# Design review: a minibinder against a Burkholderiales plasmid stabilization protein

Target sequence: MSFSLKVSPAVKQELEQAYNWYAERSDKAAQAFRDEVLAAFDLVAQHPDRFPLWDDLVRRCVLKHYPYSVYYSIDERVVNILAVGHNRRCAGYWKP

Starting binder sequence: SAEERAQLALRFGMRARALKAQGKLSKKNFKEYMRRVRQYLRQNQGIPYEEGARELQRLLDELAAQ

Predicted structure:
Amino acid sequence: MSFSLKVSPAVKQELEQAYNWYAERSDKAAQAFRDEVLAAFDLVAQHPDRFPLWDDLVRRCVLKHYPYSVYYSIDERVVNILAVGHNRRCAGYWKP
Amino acid sequence: SAEERAQLALRFGMRARALKAQGKLSKKNFKEYMRRVRQYLRQNQGIPYEEGARELQRLLDELAAQ
């Protein structure tokens, strides 16, 4: 039984920005990035409890080929995609 | 809502990590902050996002000033 996904509006902007960054360098890389993110969304919906906790309320699915992670939470039968963020960026970049 | 609490946990956990990486929050106070964030969100499950964000920011500022 898979969970339904809810993707926050901020994630849509994050994905567009990352996609465009890769597309300026390679259309193939940008498409592969998007495909891997979408595949990760499918995996977390199918196996929401199998990826590690990042903290008590948030889990993290690290992408295989890109330095990004999917951060999500589980609420009953809904997986909330909270962020798709670069693994190594810090310092205030998590703005509402 | 449960989503709002998770967003608070993510946002303020990331902010605290950023301050620690910059040397603006000690390792000791980072661990204390994360403990207090978990406790606060557990005890305030109905809190509106904006109210929770103000309180978690106030606490972060307090611990970073030590």

The target is a plasmid stabilization protein from Burkholderiales, or possibly one domain of it. Its site combines a strand surface, including Lys6, Tyr71, Ile74, Asp75, Asn80 and Leu82, with two loop stretches: Trp54 to Val58, which holds the acidic Asp55 and Asp56, and the tail from Cys90 to Pro96.

The 66-residue binder meets this site mainly through helix 1, with Arg38 reaching over from helix 2. Each variant is made from the template, the best design at that point. All structures here are predictions, and every outcome comes from scoring their interfaces, with nothing measured.

## Helix 1 across the strands and loops

The first variant swaps binder Ala6 to Val and Arg11 to Gln, and predicted binding is much weaker. In the template, Ala6 rests on target Leu82 and Arg11 on target Pro96; the variant cannot be placed reliably. A branched valine may crowd the strand surface, but either swap could be responsible.

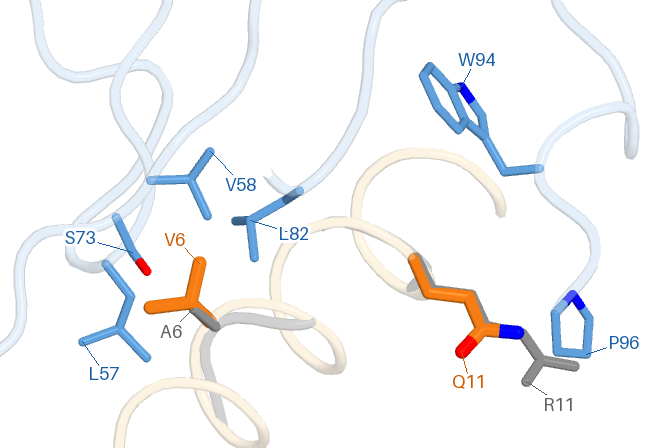
Ala6 to Val and Arg11 to Gln are overlaid near target Leu82, Trp94 and Pro96, with old side chains gray, new ones orange and target residues blue. These views use one predicted model apiece and draw its polar contacts as dashes; the text follows the consensus of the predictions, so the two can differ.

With binder Ala2 to Lys and Met14 to Arg, the design is predicted to bind far worse. Lys2 keeps alanine's contact with target Asp75. Met14 lies among target Trp54, Tyr71 and Trp94, whereas Arg14 meets Trp54 and Tyr93 and hydrogen-bonds to Tyr71. Binder Gln7 also loses its hydrogen bond to the backbone of target Leu82. A charge may suit this aromatic cluster less well than methionine does.

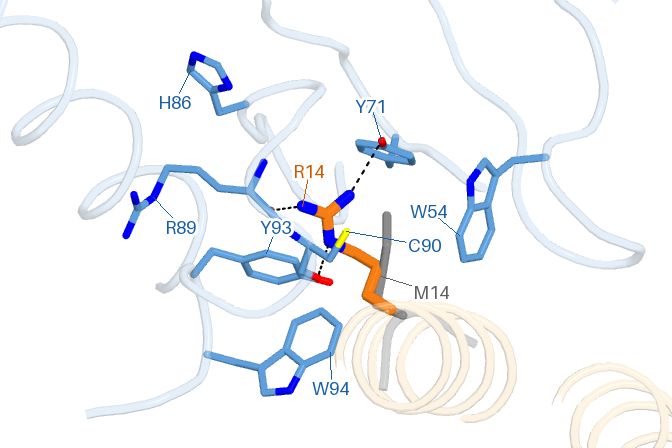
Met14 to Arg is shown among target Trp54, Tyr71, Tyr93 and Trp94.

Swapping binder Ala9 to Gly and Leu10 to Val lowers predicted affinity. Ala9 originally touches target Leu57, while Leu10 spans target Trp54, Val58, Tyr71 and Leu82. The binder now sits differently, with Val10 against target Trp54, Cys90, Ala91 and Trp94, and Gly9 grazing Trp94. Valine may be too short to reach the strands, and both new residues are poorer helix formers.

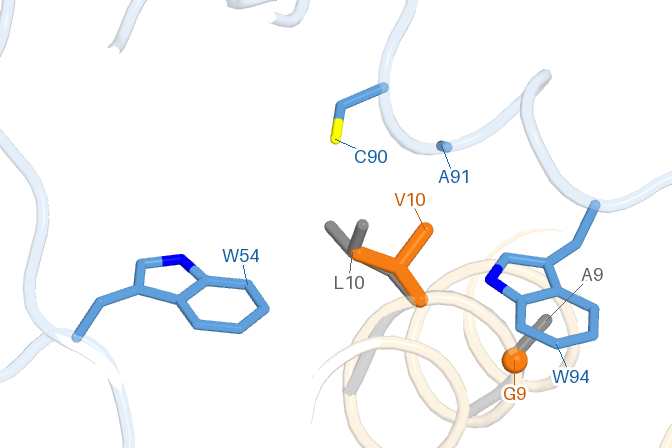
Ala9 to Gly and Leu10 to Val are overlaid beside target Trp54, Cys90, Ala91 and Trp94.

Binder Ala2 to His, together with Glu55 to Tyr in helix 3, improves predicted binding. Where alanine touches only target Asp75, His2 also lies against Ile74 and hydrogen-bonds to its backbone. Binder Arg38 gains a salt bridge to target Asp55 as well. Binder position 55 has no consistent target contact before or after, so histidine is the likelier contributor, though the pairing leaves that unproven. Both swaps enter the template.

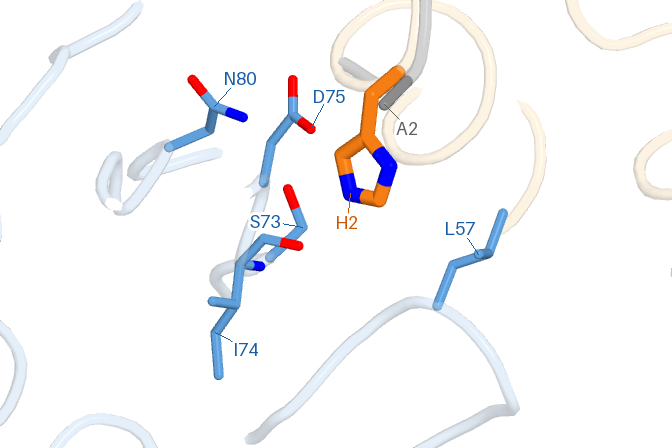
Ala2 to His is shown beside target Ser73, Ile74, Asp75 and Asn80.

Changing binder His2 to Arg and Met14 to Arg gives a variant far inferior by the score. It removes both the histidine that bonds to target Ile74 and the methionine within the target's aromatic cluster. No dependable arrangement emerges, so the contacts cannot say what either arginine does.

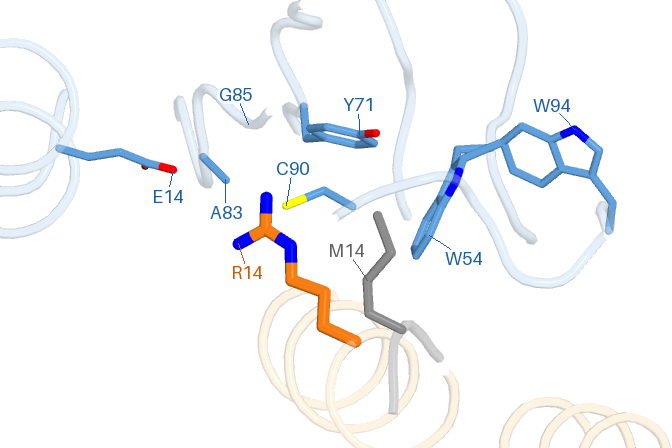
Met14 to Arg appears with target Trp54, Tyr71, Cys90 and Trp94.

## The middle of helix 1 and its neighbours

Binder Arg11 to Tyr, on its own, sharply reduces predicted binding. Arg11 leans on target Trp94 in this template, and with tyrosine the binder's placement becomes uncertain. A rigid ring may fit beside the target's tail less easily than a flexible, charged chain, although the old contact hardly explains so large a loss.

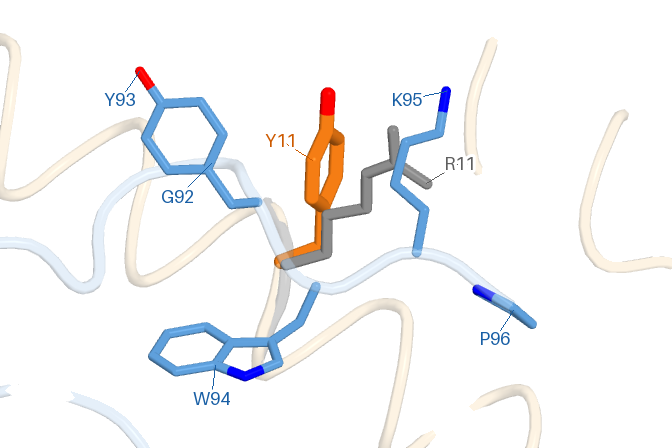
Arg11 to Tyr is drawn beside the target's tail, from Gly92 to Pro96.

For binder Met14 to Ala with Arg15 to Tyr, predicted binding is weaker. Ala14 keeps target Trp54 and Trp94 and adds Ala91, but no longer reaches Tyr71. Tyr15 retains arginine's hydrogen bond to the backbone of target Trp94, adds one to the Lys95 backbone and gives up Pro96. Binder Arg17 also gains a bond to the backbone of target Trp54. One reading is that extra hydrogen bonds cannot repay the loss of methionine's nonpolar bulk.

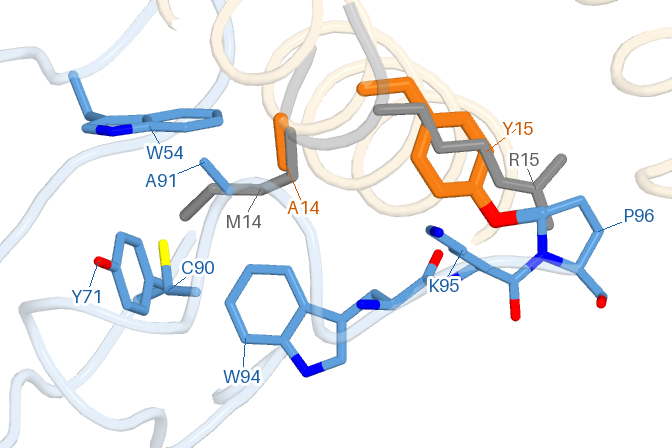
Met14 to Ala and Arg15 to Tyr are shown with target Trp54, Tyr71, Trp94 and Lys95.

The single binder swap Leu10 to Ile makes predicted affinity much lower. Leucine bridges target Trp54, Val58, Tyr71 and Leu82, but isoleucine meets just Trp54 and Cys90 in a repositioned binder. The two side chains match in size and are similarly hydrophobic, which points to shape. Isoleucine, like the earlier valine, branches next to the backbone, and both variants lose this position's contact with the strands.

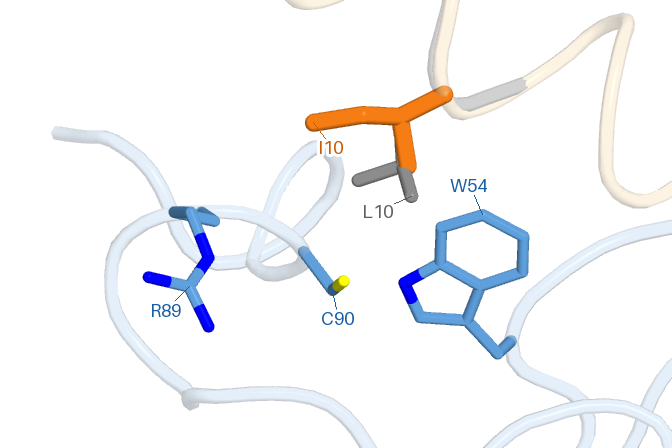
Leu10 to Ile is overlaid near target Trp54, Arg89 and Cys90.

A variant carrying binder Ala6 to Arg and Arg11 to Ser is predicted to bind much worse. The template's contacts with target Leu82 and Trp94 give way to a complex too uncertain to interpret. Position 6 may have room only for a small residue, but both of its swaps come with a change at Arg11, which is sensitive by itself.

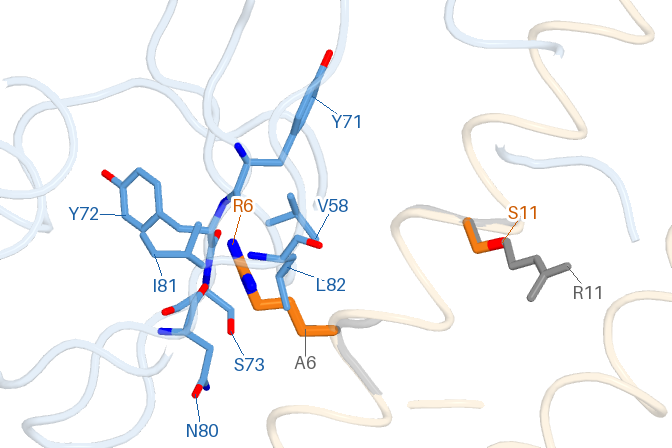
Ala6 to Arg and Arg11 to Ser are overlaid with target Val58, Tyr71, Ser73 and Leu82 in view.

## Helix 2 and the acidic loop

When binder Arg38 is swapped to Met, predicted binding is greatly reduced. Arginine forms salt bridges with target Asp55 and Asp56; methionine finds no lasting partner, and the binder shifts. Since this swap stands alone, it suggests that a positive charge facing the acidic loop helps set the binder's orientation.

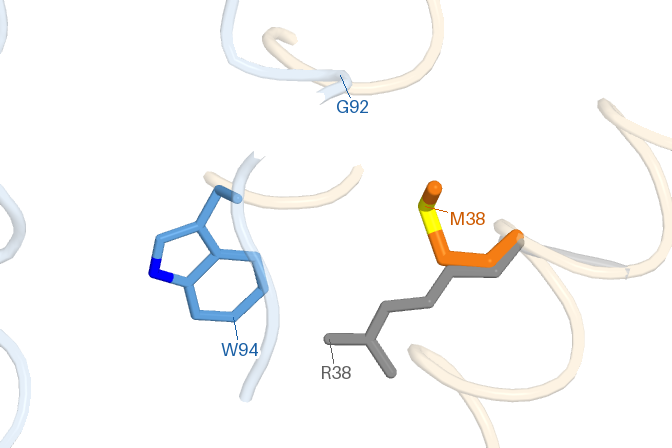
Arg38 to Met is overlaid near target Gly92 and Trp94.

Binder Ala9 to Gly plus Met34 to Val is far inferior by the score. In the template, Ala9 lightly brushes target Trp54, Asp55, Leu57 and Val58, and Met34 in helix 2 just reaches Asp55. The variant docks differently, with Val34 against target Trp94 and Gly9 skimming it. Such light original contacts explain little, though less stable helices are a plausible cause.

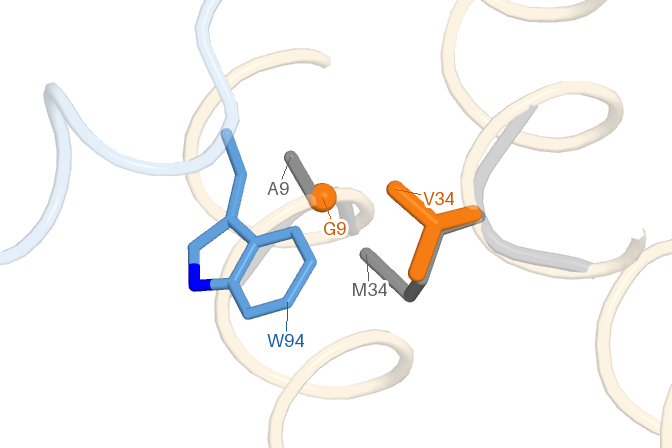
Ala9 to Gly and Met34 to Val are overlaid beside target Trp94.

Combining binder Arg11 to Lys with Arg38 to Met leaves predicted binding much weaker. Met38 again lacks the salt bridges, and in the rearranged complex position 11 leaves target Trp94 to pair with target Asp55. That new salt bridge does not rescue the design. Because Arg38 to Met is already costly alone, lysine's own effect is unclear.

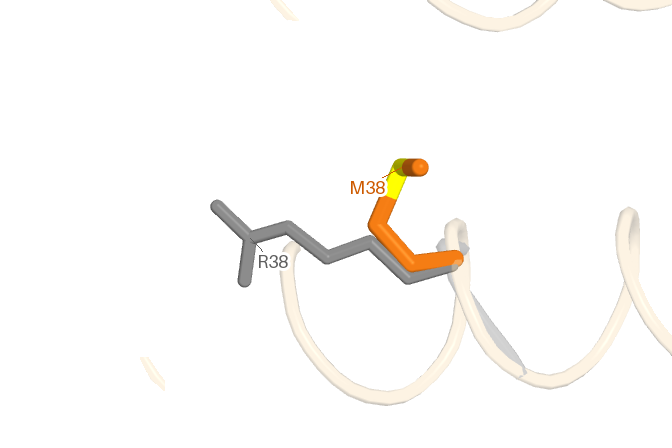
Arg38 to Met is shown in overlay, with no target residue near enough to draw.

With binder Ala9 to Gln as the only swap, predicted binding is stronger. Alanine merely brushes the acidic loop, whereas glutamine lies against target Asp55 and Leu57 and hydrogen-bonds to Asp56 and the Leu57 backbone. Its length and amide group appear to suit these polar partners, and it is comfortable in a helix. Binder His2 loses its packing against target Ile74 but keeps the backbone bond. Gln9 joins the template.

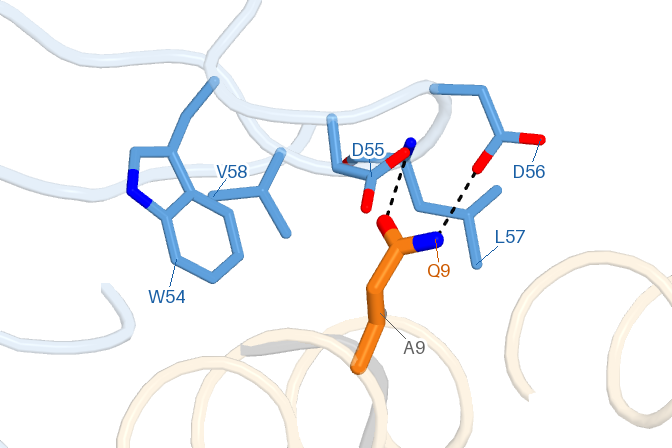
Ala9 to Gln is shown along the target loop from Trp54 to Val58.

## The aromatic cluster and the target's tail

Binder Met14 to Arg and Arg17 to Glu together lower predicted affinity. Arg14 keeps target Trp54 and Tyr71 and hydrogen-bonds to Tyr71 and the His86 backbone, but loses methionine's contacts with Ala91 and Trp94. Glu17 stays against target Trp54 and adds a hydrogen bond to it. Elsewhere, binder Gln9 loses its bond to target Asp56, and binder Arg15 leaves target Pro96. The new polar contacts seem to come at the expense of the surrounding fit.

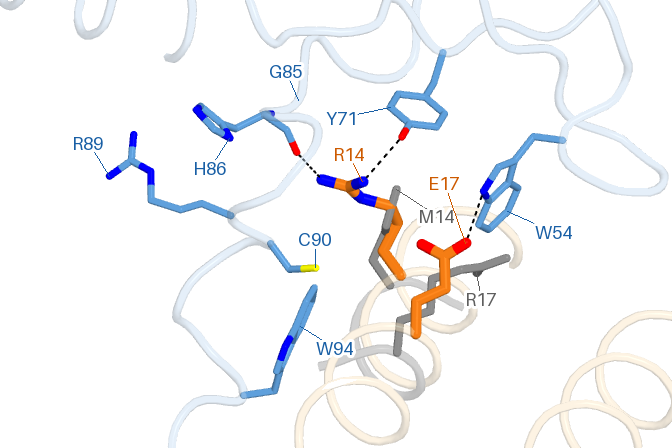
Met14 to Arg and Arg17 to Glu appear with target Trp54, Tyr71, His86 and Trp94.

After the binder swap Arg11 to Phe, the design is predicted to bind worse. Arg11 only grazes target Tyr93 and Lys95 in this template. Phenylalanine presses against both and against Trp94, while binder Arg15 loses target Pro96. More contact is therefore no guarantee of a gain: as with tyrosine, the ring may disturb the tail, or the missing charge may matter.

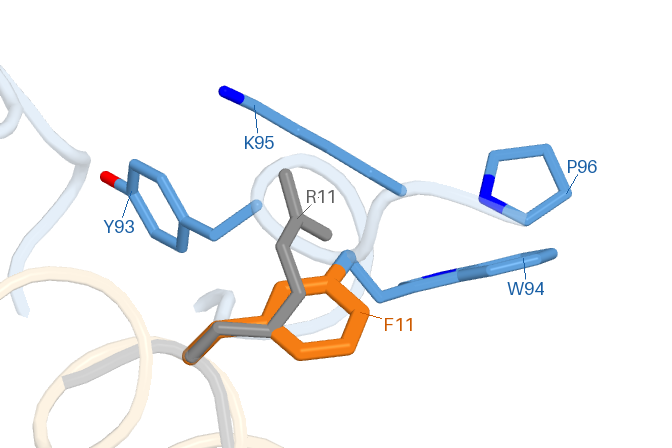
Arg11 to Phe is drawn with target Tyr93, Trp94, Lys95 and Pro96.

Swapping binder Arg5 to Tyr and Arg15 to Val reduces predicted binding by a wide margin. In the template, Arg5 makes marginal contact with target Leu57, and Arg15 lies across target Gly92 and Pro96. The variant has no trustworthy placement. Valine may be too short to reach the tail, but the two swaps cannot be separated.

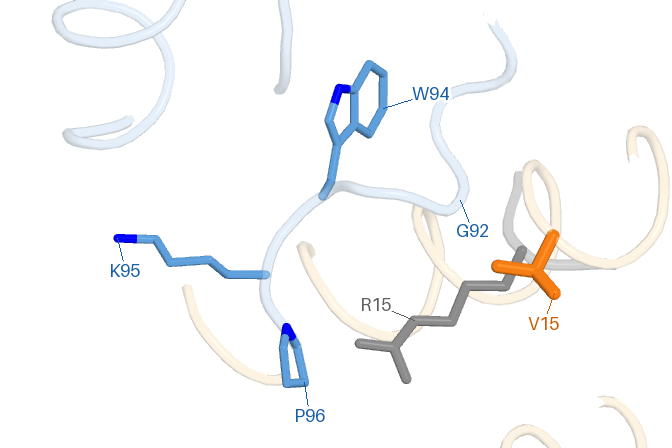
Arg15 to Val is overlaid near target Gly92, Trp94, Lys95 and Pro96.

## The whole interface

The best design carries Ala2 to His, Ala9 to Gln and Glu55 to Tyr, and its predicted binding is far stronger than that of the starting binder.

Final binder sequence: SHEERAQLQLRFGMRARALKAQGKLSKKNFKEYMRRVRQYLRQNQGIPYEEGARYLQRLLDELAAQ

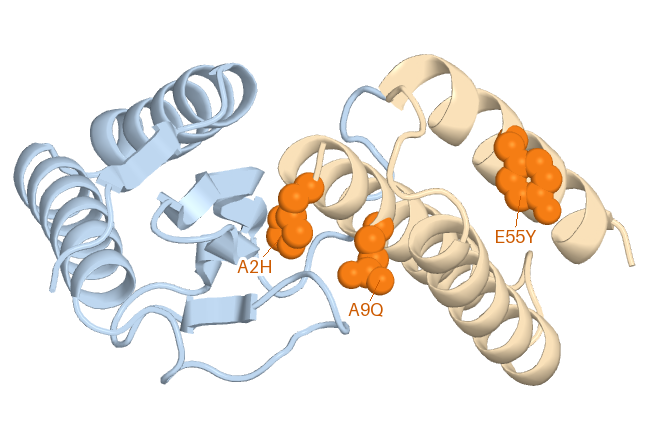
The final complex shows the target in pale blue and the binder in pale orange, with side chains that differ from the start as orange spheres.

The predictions favor a helix with a nonpolar centre and polar contacts around it. Single swaps give the clearest support to three binder residues: leucine at 10, spanning target Trp54, Val58, Tyr71 and Leu82; glutamine at 9, hydrogen-bonding to the acidic loop; and arginine at 38, offering that loop a positive charge. They also favor arginine over an aromatic ring at binder position 11.

Paired swaps give more tentative support to binder methionine at 14 in the aromatic cluster, histidine at 2 by the target Ile74 backbone, a small residue at 6 over target Leu82, and arginine at 15 along the tail. Binder Glu3 pairs with target Lys6, and binder Gln7 bonds to target Ser8 and the Leu82 backbone, but neither is tested by a swap.

The predictions argue against branching next to the backbone at binder position 10 and against losing the charge at 38. Less firmly, they disfavor glycine at 9 and arginine or alanine at 14, even in variants that gain hydrogen bonds.